Engineer: The target is a site-specific integrase from Halobacteria: MVGRELEPITPEDAIDWYLEHRRDELRTATRRTHRSALNIFHDWTEEAGIADLNDLRGRGLVAFKTWRKSETDINTVSLNGTLAVIQRFLRFCETIDAVEEDLADRVPLPNVPPNEEVRTDVPEDDAVEAIRSFYHRFEYASRRHAQFELVAEVGIRLGALRAVDLDDLETEEAVIHLQHRPESSDAYGTPLKNGADGERIINIPPELVDLLQAYIDHHRHDVTDKFDRDPLFTTTNGRISTTTIRRDFYKLSRPCEYASECPHDREIADCDAAQNAEAANCPSSFSTHPLRKWAIMSQLDAGLPKELLSDRVDVSVPVLDKHYDQRTEERKSRRRREALEASMSQYAMTDGGQPVDEDDG

The starting minibinder is: SKEEEILEKIKKILDKFLKKFGLSEEDRKEVLEDFEYLFRKAIKFGRETIDLGQLLYNVKGEKVFATIKIKRKGDEIILTIKLKKHR

In silico complex, binder last:
Amino acid sequence: MVGRELEPITPEDAIDWYLEHRRDELRTATRRTHRSALNIFHDWTEEAGIADLNDLRGRGLVAFKTWRKSETDINTVSLNGTLAVIQRFLRFCETIDAVEEDLADRVPLPNVPPNEEVRTDVPEDDAVEAIRSFYHRFEYASRRHAQFELVAEVGIRLGALRAVDLDDLETEEAVIHLQHRPESSDAYGTPLKNGADGERIINIPPELVDLLQAYIDHHRHDVTDKFDRDPLFTTTNGRISTTTIRRDFYKLSRPCEYASECPHDREIADCDAAQNAEAANCPSSFSTHPLRKWAIMSQLDAGLPKELLSDRVDVSVPVLDKHYDQRTEERKSRRRREALEASMSQYAMTDGGQPVDEDDG
Amino acid sequence: SKEEEILEKIKKILDKFLKKFGLSEEDRKEVLEDFEYLFRKAIKFGRETIDLGQLLYNVKGEKVFATIKIKRKGDEIILTIKLKKHR
């Protein structure tokens, strides 16, 4: 084993550097969570006599985990959350030569995804189905509902969602034509991420066609954009903006909205995120990208060939393999276990879609 | 309470209108229950609008799209009911 030359740094200075390094990358709530976890870690380094991170080894990380459990009645979820933050911090410390290479990989995390951002960016199956059920029952074909179902069924990007015109939807063929229309190259055109190479025909299920037609007939504002095109998704002012789409998604994805519950131990009456203007402050709320990830994983899990999905959602096969396939296999394994248990208890599937009740907690 | 009194008055108006349009007792009951759920949720969250949208089947042999909105504007409550034939 080849020794590495390390640069001395105190735990406190490294933590300050890490938080400044991540200042513009982390949302306010996430940064607060990281600071809290790292303050706990700093306290332990003082008790353990670690004044220089060069002295930190994998054995120390096991000692920290044991110490944290012994100092409080911390539950497993909170402990794993703290350890995940420490892993990200140590990855940064490797970059600045403060700790040995691969030390972050030694953090004793049982079931940590390779990238914590991936875990926080993908909604649970139960959440997606609860949202679907709420809008189908109570706000059928609203703008929120139509946008949600299009992303959940297909996995298109935010820019593509904004770009769809009425003429791009062919209801009898059940397809949407995604078209690259940058126009005069100012902010009002509808470019696709990969330009003309992103243009494609997307097949959609008849139920989604019916939903989109109901939205058009009963909710859509009949307006044109600045180029006299007829957008599918509109406001009273014209083509929906990406900002408004993101706001619609933050609103629809709050558990208090679709389930009248708060998994964050907040009083709904006192929660700022329960107000539509502040919906993005809910830790569980999400924009289009997490739902797109969910949709890609869901289609892989259902057995759609990767080459077909690659074209449909405009993602290369290597990216699908690297970021989506492993997670899909893990979900398939849980679903197979749940299906076996359900068959022994006479569990019934509804409508061919799987209302998956996954107990990951 | 004041909110319960308002809810019951609105439910009576809505039921009468739905009955006149031809909804069965069963369908009216379901619409009123879903409306009440959204009304109570709006009160709990301090929201000013309710947007109920539903497909109704077998309204005199047809499908009907029902939109029931409440908008609170100062001292006013605006109730909008749209019932339209759906393909």

Analyst: All structures and binding effects here are computed predictions, not measurements.

Engineer: Choose one label for Lys41Trp in the binder: beneficial, detrimental, or neutral.

Analyst: Strongly detrimental, by prediction. Lys41, on helix 2, forms a salt bridge with target Glu257 and hydrogen-bonds to its backbone. Tryptophan is bulky and uncharged, and the variant has no reliable placement, plausibly because that anchor is gone. The starting design remains the parent sequence.

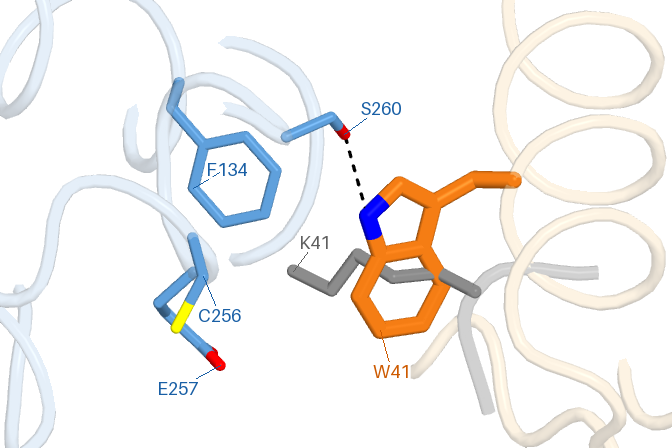
Lys41Trp, with the old side chain gray, the new one orange, and target Phe134, Cys256, Glu257 and Ser260 blue. Each close-up shows one of several predicted models, with close polar atoms joined by dashes; the text goes by what most predictions agree on, which may be fewer bonds.

Engineer: So if I introduce Asp34Glu, does binding go down?

Analyst: Yes, predicted binding drops sharply. Asp34, also on helix 2, pairs with target Arg137 and rests against target Phe138. Glutamate keeps the charge but is one carbon longer, so reach may matter, although the variant's pose is too uncertain to show how.

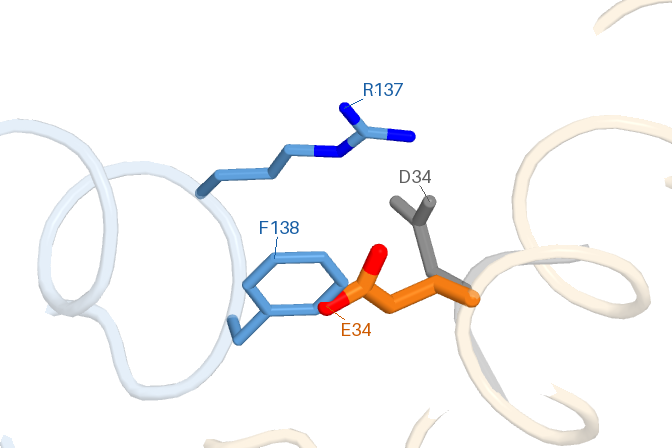
Asp34Glu overlaid on the earlier pose, with target Arg137 and Phe138.

Engineer: Is Gln54Leu a gain-of-affinity replacement?

Analyst: Yes, predicted affinity improves. Gln54, on strand 1, hydrogen-bonds to the backbone of target Arg137, whereas leucine only grazes target Arg137 and Tyr140. Binder Phe45 gains contact with target Ala274, while binder Phe65 and His86 lose target His219 and Ala214, respectively. These shifts don't clearly explain the gain. Leu54 joins the parent sequence.

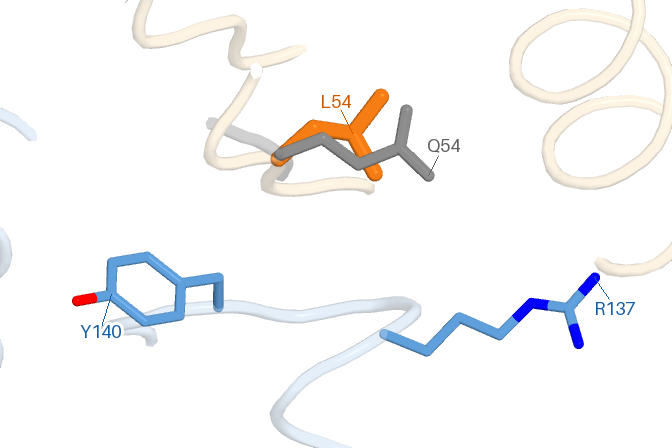
Gln54Leu with target Arg137 and Tyr140.

Engineer: True or false: adding Leu38Phe would boost affinity.

Analyst: False; modelled affinity goes down. Either side chain at this helix 2 position lies against target Phe134 and Phe138. Binder Glu30 gains a salt bridge to target Arg137, but binder Tyr37 loses target Phe138 and binder Phe45 loses target Ala274. The larger ring may displace its neighbours, and Leu38 stays.

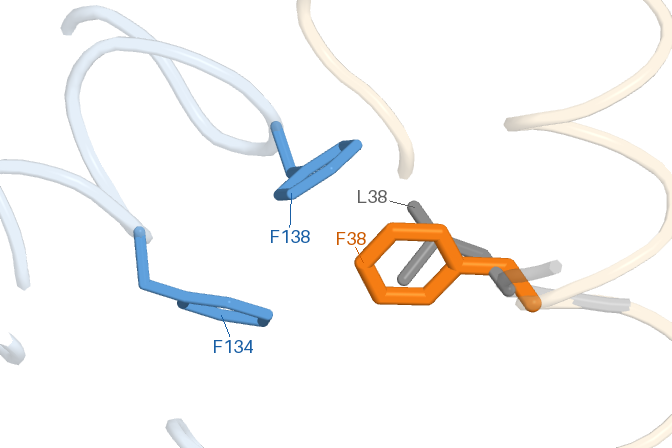
Leu38Phe with target Phe134 and Phe138.

Engineer: Which label fits Arg47Pro: beneficial, detrimental, or neutral?

Analyst: Detrimental, with a large predicted loss. Although this loop arginine sits near the like charge of target Arg254, it forms a salt bridge with target Glu257 and hydrogen bonds with the target's Asn276 and Ala274 backbone. Proline cannot supply that chemistry and restricts the loop. Either could explain why no dependable pose emerges.

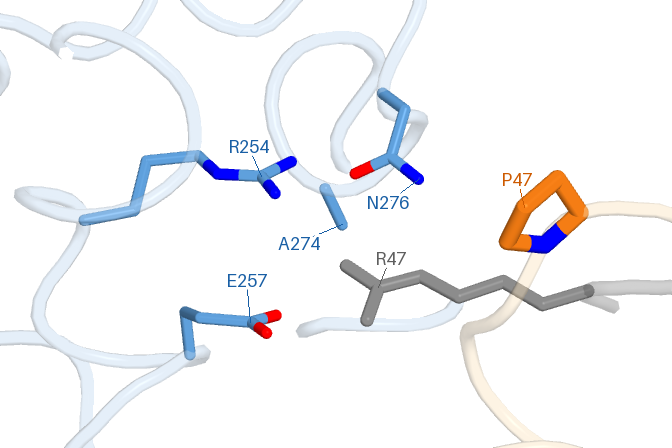
Arg47Pro overlaid on the earlier pose, with target Arg254, Glu257, Ala274 and Asn276.

Engineer: If I introduce Gly53Val, does binding go down?

Analyst: Yes, it is predicted to drop. Gly53, on strand 1, makes backbone-to-backbone hydrogen bonds with target Phe138 and Tyr140. Valine keeps them and adds contact with target Glu139 and His219, yet binder Phe45 loses target Ala274. Perhaps a branched side chain shifts the fit where the backbones meet.

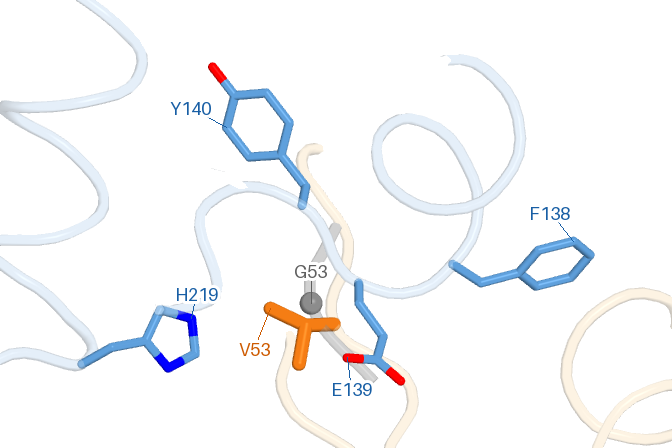
Gly53Val with target Phe138, Glu139, Tyr140 and His219.

Engineer: Does Phe45Tyr gain affinity?

Analyst: No, computed affinity is about unchanged. Phe45, on helix 2, nestles against target Cys256, Ile268 and Ala274, and its backbone hydrogen-bonds to target Gln275. Tyrosine keeps all but Ala274, and both it and binder Lys41 gain hydrogen bonds to the backbone of target Cys256. The changes may cancel out. The parent sequence keeps Phe45.

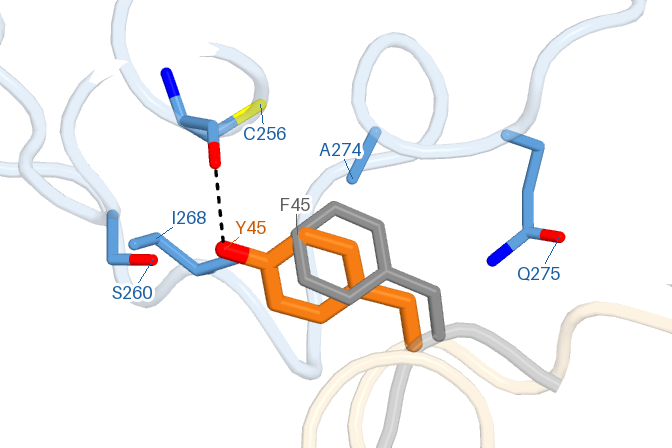
Phe45Tyr with target Cys256, Ser260, Ile268, Ala274 and Gln275.

Engineer: True or false: Leu55Arg would boost affinity.

Analyst: False; expected affinity falls. Leu55, on strand 1, leans on target Tyr140. Arginine keeps that contact and adds a hydrogen bond to it, but binder Leu38 loses target Phe134. A compact nonpolar side chain may suit this spot better than a flexible, charged one.

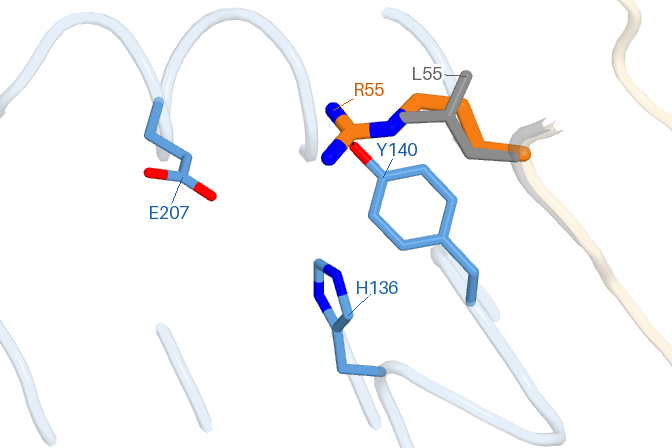
Leu55Arg with target His136, Tyr140 and Glu207.

Engineer: Is Lys41Tyr beneficial, detrimental, or neutral?

Analyst: Predicted to be severely detrimental. In the parent sequence, Lys41 lies along target Glu257, bonding to both its carboxylate and its backbone. With tyrosine, the binder cannot be placed with confidence. A hydroxyl can donate a hydrogen bond, but presumably cannot stand in for the positive charge.

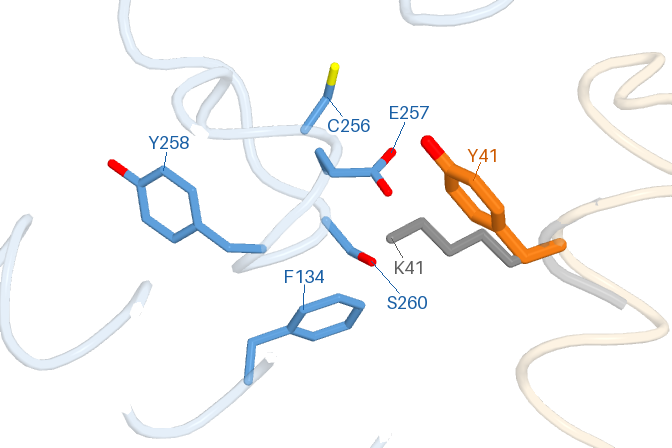
Lys41Tyr overlaid on the earlier pose, with target Phe134, Cys256, Glu257, Tyr258 and Ser260.

Engineer: So if I introduce Leu52Pro, does binding go down?

Analyst: Yes, modelled binding drops steeply. Leu52, on strand 1, sits against target Phe138, while proline only brushes that ring and target Glu139. Binder Gly53 and Phe45 lose their backbone hydrogen bonds to target Phe138 and Gln275, respectively, and binder Leu38 loses target Phe134. New contacts from binder Lys44 to target Ser260 and binder Leu54 to target Tyr140 apparently cannot compensate. Proline lacks an amide hydrogen and probably distorts the strand.

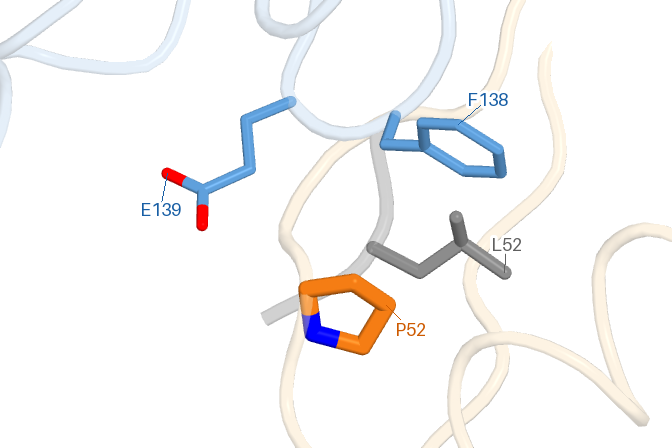
Leu52Pro with target Phe138 and Glu139.

Engineer: Is Lys41Ser a gain-of-affinity replacement?

Analyst: No, it greatly reduces predicted affinity. Serine gives up lysine's hold on target Glu257 and scarcely reaches target Ser260. Binder Phe45 trades target Ala274 and Gln275 for Ser260, and binder His86 settles against target His218. Since a small residue fares poorly like the aromatics of earlier rounds, the missing charge is a likelier cause than bulk alone.

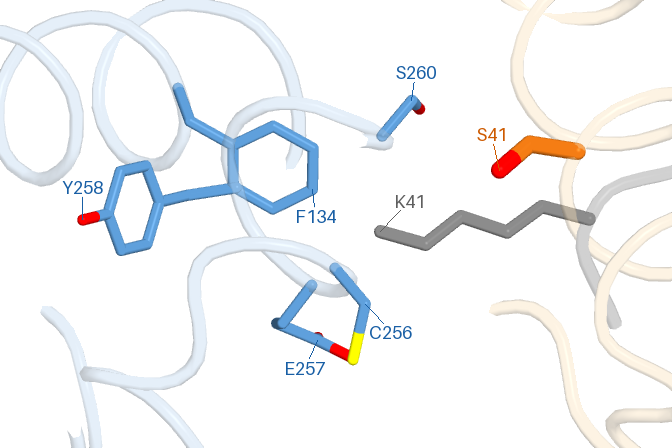
Lys41Ser with target Phe134, Cys256, Glu257, Tyr258 and Ser260.

Engineer: True or false: Phe65Met would boost affinity.

Analyst: False; computed affinity stays roughly level. Phe65, on strand 2, touches target Tyr140, Ala214 and His218. Methionine keeps Tyr140 and His218, while binder His86 picks up Ala214. Nonpolar bulk seems sufficient here, though the parent sequence retains Phe65.

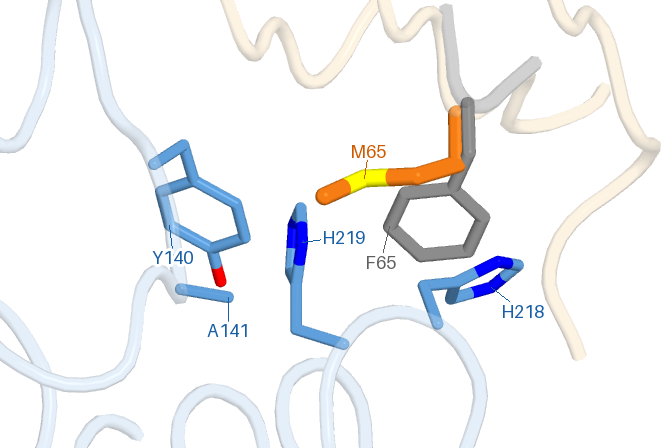
Phe65Met, with the old binder overlaid on the new pose beside target Tyr140, Ala141, His218 and His219.

Engineer: Choose one label for Leu52Tyr: beneficial, detrimental, or neutral.

Analyst: Beneficial, by prediction. Tyrosine meets target Phe138 as leucine does, while binder Leu38 loses target Phe134. Ring-to-ring packing may help, but the contacts alone don't account for the improvement. Tyr52 is carried forward.

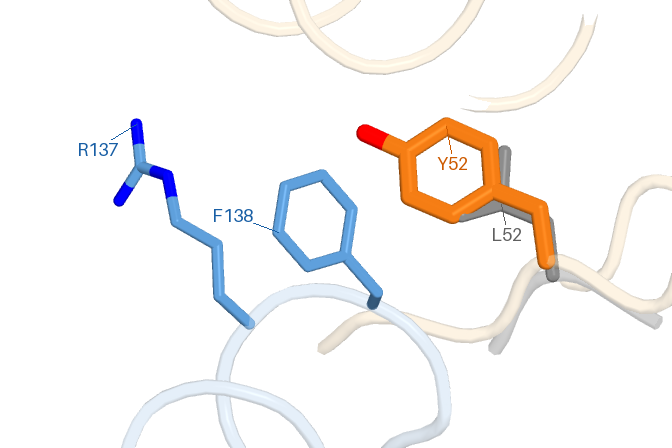
Leu52Tyr with target Arg137 and Phe138.

Engineer: Which design is best overall?

Analyst: Gln54Leu/Leu52Tyr, which is predicted to bind far better than the start and has a confidently modelled interface: SKEEEILEKIKKILDKFLKKFGLSEEDRKEVLEDFEYLFRKAIKFGRETIDYGLLLYNVKGEKVFATIKIKRKGDEIILTIKLKKHR

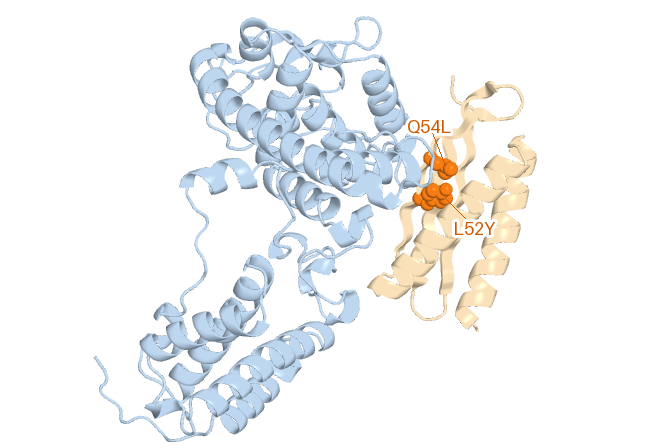
The final complex, with the target pale blue, the binder pale orange, and binder Tyr52 and Leu54 as orange spheres.

Engineer: What does this target want from a binder?

Analyst: The predictions favor well-placed charges: binder Lys41 and Arg47 at target Glu257, and the short acid of binder Asp34 at target Arg137. They also favor nonpolar cover for the target's rings, with binder Tyr37, Leu38 and Tyr52 around Phe138, and binder Leu55 and Phe65 against Tyr140. On the binder's first strand, glycine suits the backbone pairing at 53, and leucine is preferred to glutamine at 54 for unclear reasons. Binder position 45 accepts phenylalanine or tyrosine against target Cys256 and Ile268, and binder position 65 tolerates methionine.

In the binder, the predictions argue against removing the charge at 41, lengthening the acid at 34, proline at 47 or 52, added bulk at 38 or 53, and arginine at 55, even where such a replacement adds contacts.